# Reshaping a nanobody against a DUF503 domain-containing protein

The target, a DUF503 domain-containing protein: MSDALRKLLRESAQAPAINPHIGVLTLHFQLYACDDLKAKRKVFAPLKTIWGKEPDLAVAETDHQDILDCATWTVVALGSSSQQISQRLDQVEKAINERIDAAILDVDRQLL

The starting nanobody: EVQLVESGGGLVQAGGSLRLSCVASGITLSTYQVAWYRQPPGNERDWVATIKGDKTFYADSVKGRFTVSRDNAKNTLYLQMNSLEPEDTATYYCWDLEHRIWGQGTLVTVSS

Backbone model:
């Protein structure tokens, strides 16, 4: 058994509990005009196809799924520090607003 | 000092028009997103209109009557209000989402 493996086992046994940092970004949108829910889903599809595919992010519609003129979407970021997550969510929020063809009416953030 | 200052409010009869202004100082008004909100007496603050880049969004209650615009050379956001109704009576505020700053408000009173 290598010395490296012994060292790793000692450090694992003495390490503090893993405390990942989590950031939550909730975006409340107003849409321009939508004829039906299919058109609405097309407006927001990039949230899933771009940010929903990032390994550090989870993305979901969290309210107003059946209402044509508004939408609520939540992004969760996982990271190693509150500062890293805050910077990540800043970049994500700005990129979302530039890409999604809807107005952000309100933004809520929570760092866990 | 960073601030947003609304002006142009006053007393107007139903069916009349007003143009509100929101002048930014200490910052450049965001091209990201700026908006008008209003707070009717004794009620919560309601969204009115948003400008995001080249696009505008309106609450259903004002659509077709109000027009939001901006003049970048004057660092000013405008709200043209036509066909005013007594229900439009409120203190009107501008909001810069990027800088997370509110104006002080301008009172609009629509009499019948």
């Amino acid at each position: 058994m290598s010395d490296a493996l012994r060292k790793l086992l000692r450090e694992s046994a003495q390490a503090p509990a893993i405390n990942p940092h989590i950031g939550v970004l909730t975006l409340h949108f107003q849409l321009y005009a939508c004829d039906d829910l299919k058109a609405k889903r097309k407006v927001f599809a990039p949230l899933k196809t771009i940010w929903g595919k990032e390994p550090d992010l989870a993305v979901a519609e969290t309210d107003h799924q059946d209402i044509l003129d508004c939408a609520t979407w939540t992004v969760v970021a996982l990271g190693s520090s509150s500062q890293q997550i805050s910077q990540r969510l800043d970049q994500v929020e700005k990129a979302i607003n530039e890409r999604i063809d809807a107005a952000i009416l309100d933004v809520d953030r929570q760092l866990l | 000092e960073v601030q947003l200052v609304e002006s142009g409010g006053g007393l107007v009869q139903a069916g009349g028009s007003l143009r509100l202004s929101c002048v930014a100082s200490g910052i450049t008004l965001s091209t990201y997103q700026v908006a008008w909100y209003r707070q009717p007496p004794g009620n919560e603050r309601d969204w009115v209109a948003t400008i995001k880049g080249d696009k505008t969004f309106y609450a259903d209650s004002v659509k077709g009557r109000f027009t939001v615009s901006r003049d970048n050379a004057k660092n000013t956001l405008y709200l043209q209000m036509n066909s005013l109704e007594p229900e439009d009576t409120a203190t009107y505020y501008c909001w810069d989402l990027e800088h997370r700053i509110w104006g002080q408000g301008t009172l609009v009173t629509v009499s019948s």

The site combines target strand residues (Gln30, Ala103 to Val107, Arg109), a helix bearing Glu93, Lys94, Asn97 and Glu98, and loops containing Tyr32 and Asp101. Numbering is sequential along each chain, not by an antibody scheme. All structures and outcomes here come from computation rather than measurement. Each trial makes replacements in the parent sequence, the best design up to that point.

## Trial 1

For the binder carrying Lys55→Asp, predicted association is disfavored relative to the parent sequence. In CDR2, Lys55 packs against target Asp101 and forms a salt bridge with it. The variant has no reliable pose, plausibly because two carboxylates would now face each other.

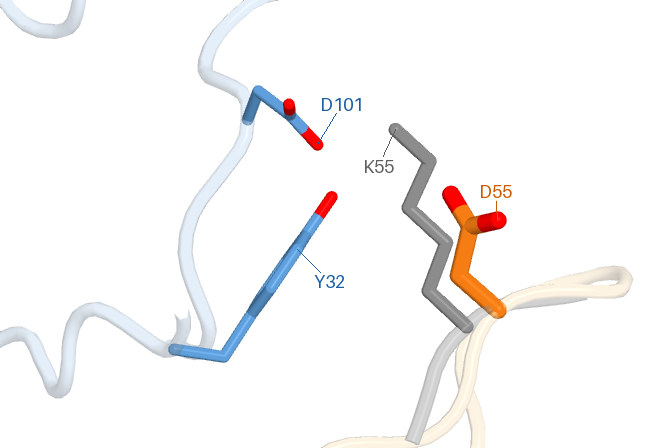
Lys55→Asp near target Tyr32 and Asp101, with the old side chain gray, the new one orange and target residues blue. Dashes in these pictures mark polar contacts in a single prediction; the text goes by what most predictions agree on, which may be fewer bonds.

## Trial 2

The binder with Tyr32→Leu/Thr50→Asp should bind less avidly than the parent sequence. Its CDR1 Tyr32 ordinarily hydrogen-bonds to target Glu93 and lies against Lys94 and Asn97, while CDR2 Thr50 rests on target Ala103. No dependable pose emerges; either losing the phenol or placing a charge beside alanine could be responsible.

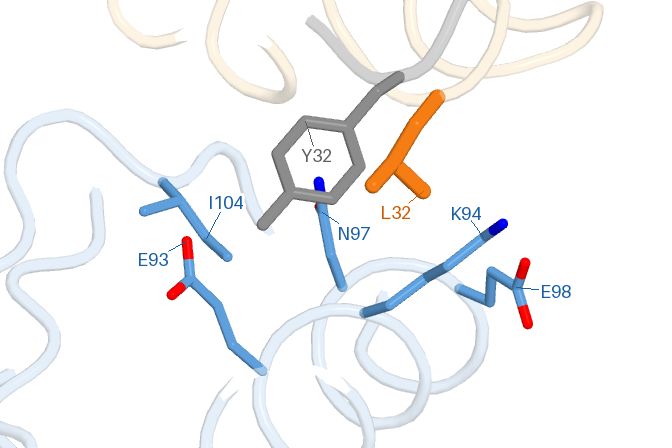
Tyr32→Leu with target Glu93, Lys94, Asn97, Glu98 and Ile104.

## Trial 3

The modelled interaction of the Tyr32→Lys/Arg100→Phe variant loses strength against the parent sequence. Binder Tyr32 and CDR3 Arg100 both engage target Glu93, the latter through a salt bridge. Removing both partners may explain why the variant cannot be placed with confidence.

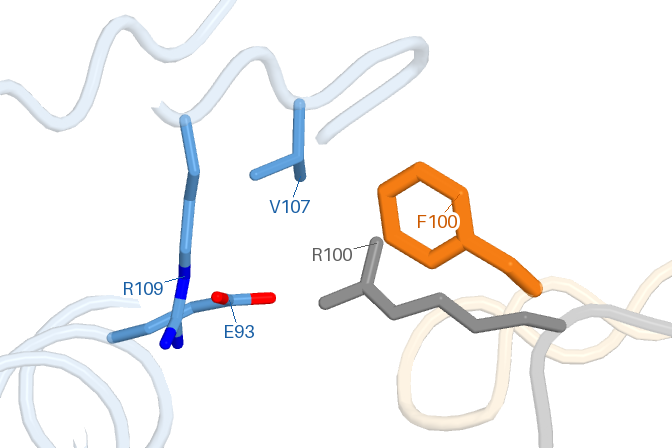
Arg100→Phe with target Glu93, Val107 and Arg109.

## Trial 4

With Gln33→Leu, predicted association is strongly disfavored relative to the parent sequence. In CDR1, Gln33 packs against target Ile104 and hydrogen-bonds to its backbone. Leucine has similar bulk but no amide, and yields no convincing pose, suggesting that the hydrogen bond helps locate the binder on the strand.

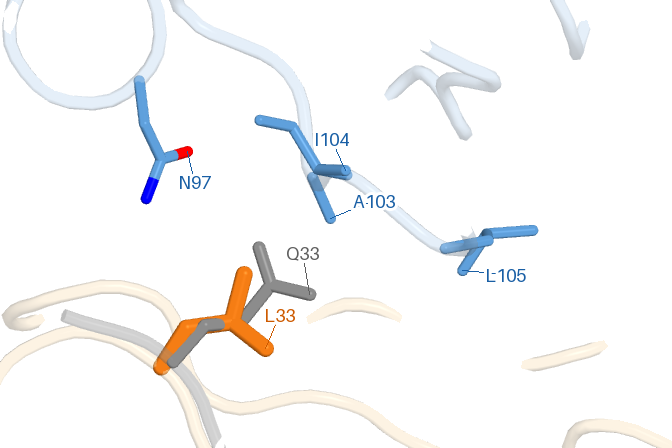
Gln33→Leu, laid onto the earlier design's pose, with target Asn97, Ala103, Ile104 and Leu105.

## Trial 5

The binder with Thr50→Val/Gly53→Arg should bind more avidly than the parent sequence. Valine keeps threonine's contact with target Ala103, trading a hydroxyl for a methyl that may suit this nonpolar spot. Also in CDR2, Arg53 just reaches target Glu98, where glycine made no lasting contact. Either could supply the gain, and both are carried forward.

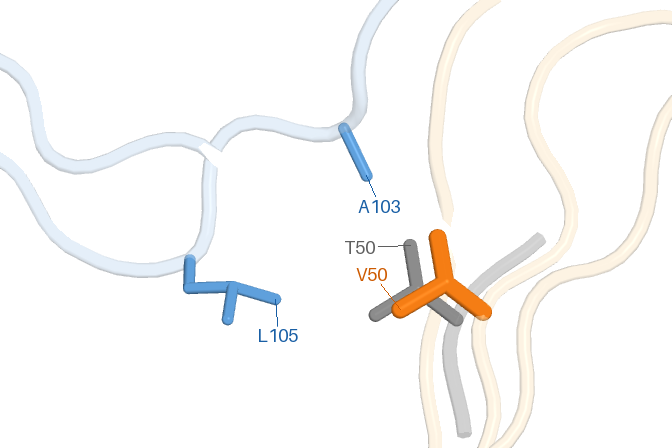
Thr50→Val with target Ala103 and Leu105.

## Trial 6

The computed interaction of the Thr56→Gln variant gains strength over the parent sequence. Both side chains only graze target Tyr32, and binder Lys55 loses its packing against target Asp101, so the contacts do not explain the gain. Gln56 joins the parent sequence.

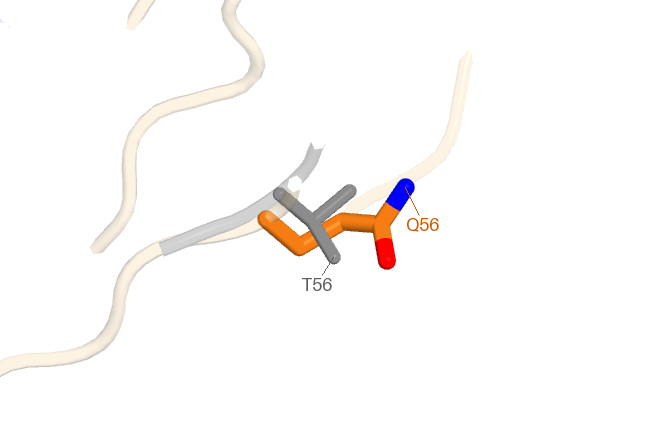
Thr56→Gln, with no target residue close enough to be drawn.

## Trial 7

For the binder carrying Gln56→Arg/Phe57→Tyr, predicted association is favored over the parent sequence. Arg56 still only brushes target Tyr32, and Tyr57 covers the same patch as phenylalanine: target Gln30, Leu31, Tyr32, Ala102 and Ala103. These unchanged CDR2 contacts leave the improvement unexplained. Both replacements are kept.

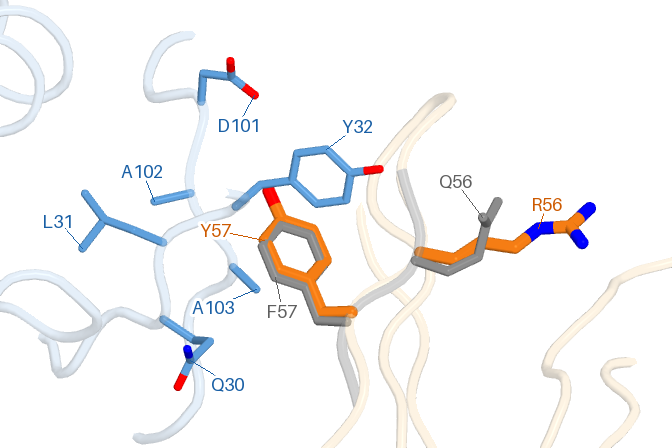
Gln56→Arg/Phe57→Tyr with target Gln30, Leu31, Tyr32, Asp101, Ala102 and Ala103.

## Trial 8

The binder with Leu97→Phe should bind less avidly than the parent sequence. In CDR3, Leu97 sits against target Asn97 and Ile104. Phenylalanine retains both and reaches target Glu93, but binder Gln33 no longer packs on Ile104. The larger ring may crowd this useful neighbor.

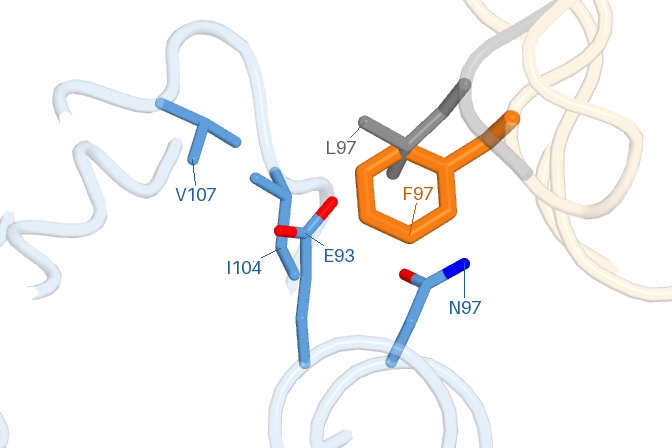
Leu97→Phe with target Glu93, Asn97, Ile104 and Val107.

## Trial 9

The modelled interaction of the Leu97→Val/Arg100→Pro variant is much weaker than that of the parent sequence. The shorter valine touches target Ile104 but not Asn97, and proline gives up the salt bridge to target Glu93. The bridge from binder Glu98 to target Lys94 also disappears. New packing of binder Arg53 against target Glu98 apparently cannot compensate.

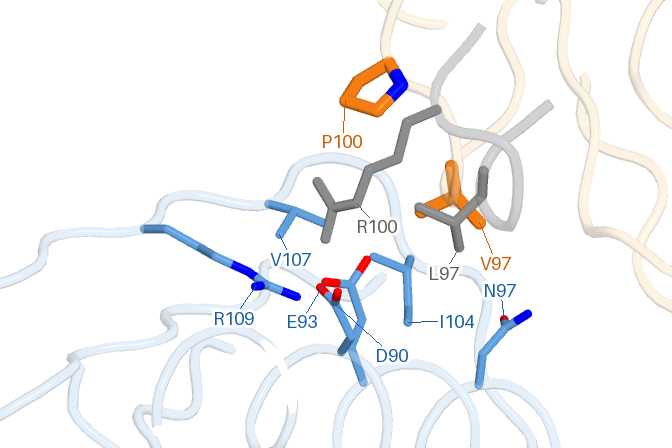
Leu97→Val/Arg100→Pro with target Asp90, Glu93, Asn97, Ile104, Val107 and Arg109.

## Trial 10

With Arg53→Met/Tyr57→Glu, predicted association is heavily disfavored relative to the parent sequence. Arg53 by now hydrogen-bonds to the backbone of target Glu98, whereas methionine finds no stable partner. Glu57 keeps target Gln30 and Tyr32 but loses Leu31, Ala102 and Ala103, a nonpolar surface probably ill suited to a carboxylate. Binder Val50 gains contact with target Leu105, seemingly too little to offset the losses.

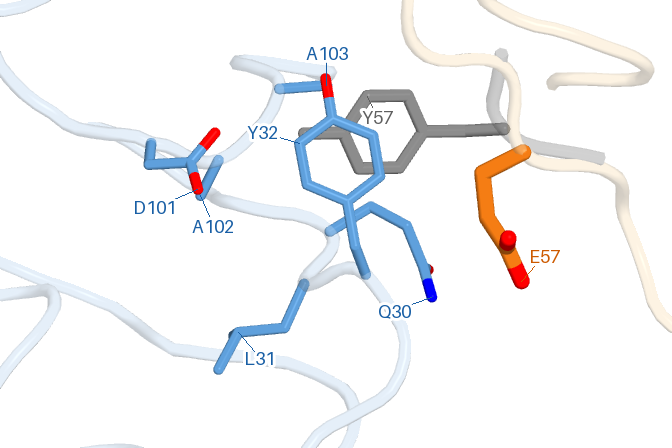
Tyr57→Glu with target Gln30, Leu31, Tyr32, Asp101, Ala102 and Ala103.

## Trial 11

The binder with Tyr32→Phe/Tyr57→Pro should bind less avidly than the parent sequence. Binder Tyr32 now lies against target Glu98, and phenylalanine does likewise. Pro57 retains only target Tyr32 from the aromatic ring's broad patch, and binder Val50 comes away from target Ala103. The lost packing points toward proline, though it is not tested alone.

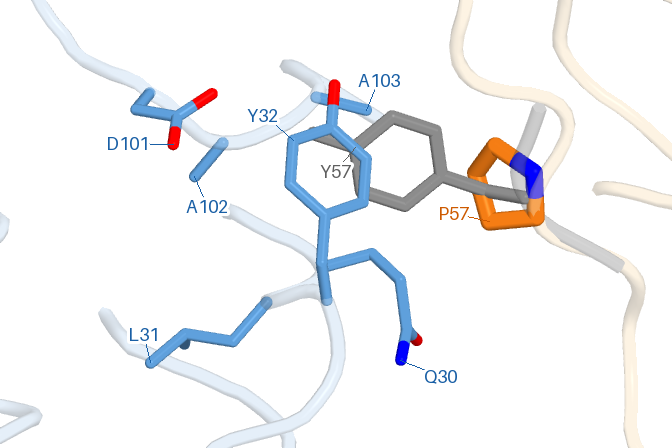
Tyr57→Pro with target Gln30, Leu31, Tyr32, Asp101, Ala102 and Ala103.

## Trial 12

The computed interaction of the Tyr57→Phe/Arg100→Lys variant roughly keeps the strength of the parent sequence. Phenylalanine covers the same patch except target Ala102. Lysine, like arginine, bridges to target Glu93 while lying near the positive Arg109. Binder Lys52 loses its packing on target Asn97. Preserving the ring and the charge appears sufficient, but the parent sequence stays unchanged.

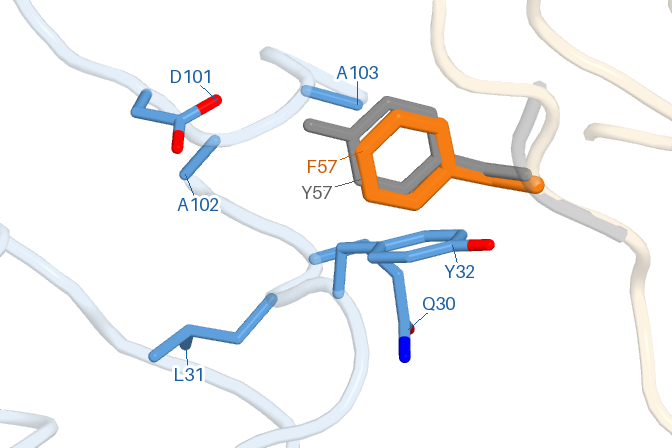
Tyr57→Phe with target Gln30, Leu31, Tyr32, Asp101, Ala102 and Ala103.

## Trial 13

For the binder carrying Glu98→Gln, predicted association is disfavored relative to the parent sequence. This CDR3 glutamate forms a salt bridge with target Lys94, while glutamine makes no persistent contact. Since the two have nearly the same shape, the charge is probably what matters.

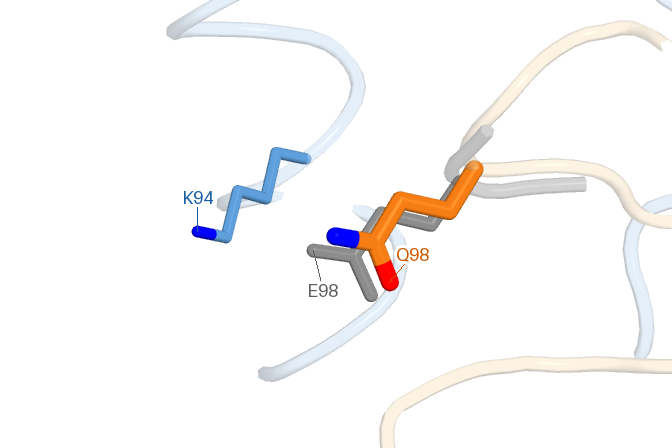
Glu98→Gln with target Lys94.

## Trial 14

The binder with Lys52→Val/Arg100→Met should bind far less avidly than the parent sequence. In CDR2, Lys52 hydrogen-bonds to the backbones of target Asn97, Ile100 and Ala102, and to the Asn97 side chain. Its ammonium group suits these oxygens at the helix end. Valine cannot make those bonds, nor can methionine form the salt bridge to target Glu93, and no reliable pose is found.

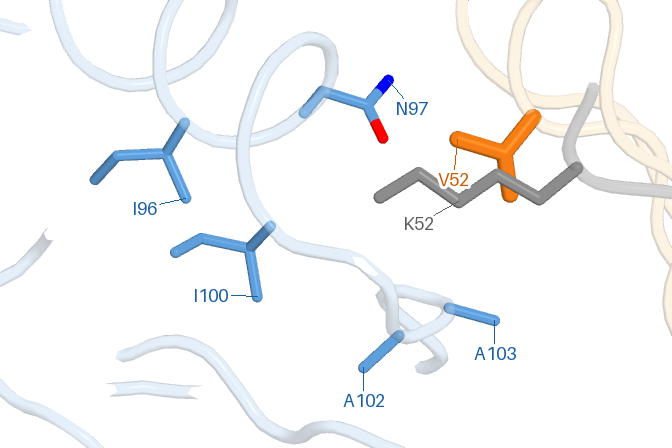
Lys52→Val with target Ile96, Asn97, Ile100, Ala102 and Ala103.

## Trial 15

The modelled interaction of the Arg56→Ile variant loses a great deal of strength against the parent sequence. Both residues merely skim target Tyr32, although binder Val50 loses contact with target Ala103. The direct contacts explain little; a branched, nonpolar side chain may alter how CDR2 sits.

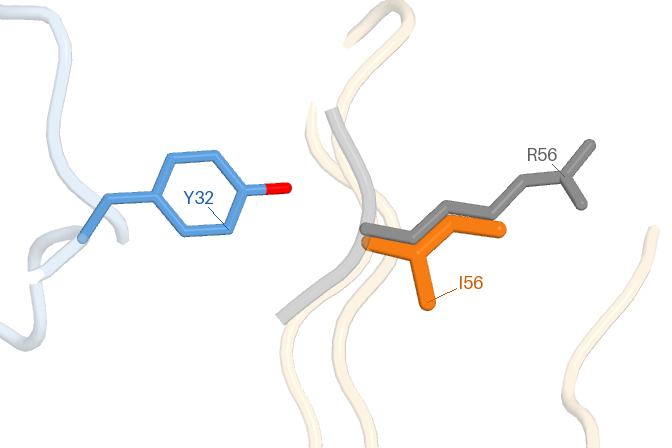
Arg56→Ile with target Tyr32.

## Trial 16

With Arg56→Phe/Arg100→Val, predicted association is strongly disfavored relative to the parent sequence. Phe56 makes only the same glancing contact with target Tyr32. Valine forfeits the salt bridge to target Glu93, and binder Glu98 again loses target Lys94, as it did with proline at position 100. The two bridges may be coupled, although Phe56 could share responsibility for the decline.

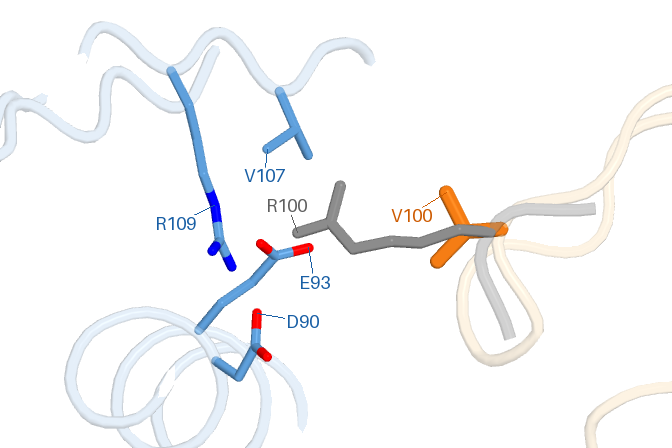
Arg100→Val with target Asp90, Glu93, Val107 and Arg109.

## What this target wants from a binder

The best design comes from trial 7 and differs from the start by Thr50→Val/Gly53→Arg/Thr56→Arg/Phe57→Tyr, all in CDR2. It is predicted to bind far better than the starting nanobody, with a confidently modelled interface.

Its sequence: EVQLVESGGGLVQAGGSLRLSCVASGITLSTYQVAWYRQPPGNERDWVAVIKRDKRYYADSVKGRFTVSRDNAKNTLYLQMNSLEPEDTATYYCWDLEHRIWGQGTLVTVSS

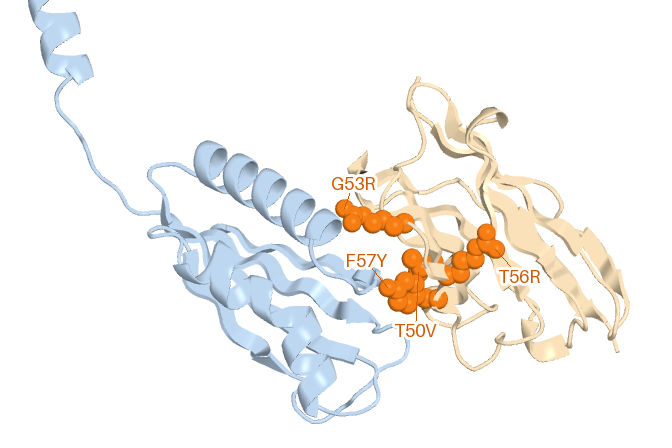
The whole final complex, target pale blue and binder pale orange, with side chains that differ from the start as orange spheres.

The predictions favor polar side chains that meet the target's backbone: binder Gln33 at Ile104, Lys52 at the helix end and adjoining loop, and Arg53 at Glu98. Framework Tyr37 adds a bond to the backbone of target Leu105, and Trp47 packs against target Gln30 and Leu105, though neither is varied.

They also favor complementary charges, with binder Lys55 opposite Asp101, Glu98 opposite Lys94, and arginine or lysine at 100 opposite Glu93. For packing, they favor an aromatic ring at binder position 57, valine at 50 and leucine at 97, with Tyr32 retained against the target helix. Position 56 appears to prefer a long polar side chain despite making little contact.

The replacements to avoid, on these predictions, are charge reversal at binder position 55, loss of charge at 98, leucine at 33, phenylalanine at 97 and isoleucine at 56. Valine at 52, uncharged residues at 100 and nonaromatic residues at 57 also fare poorly, though each is tested only alongside another replacement.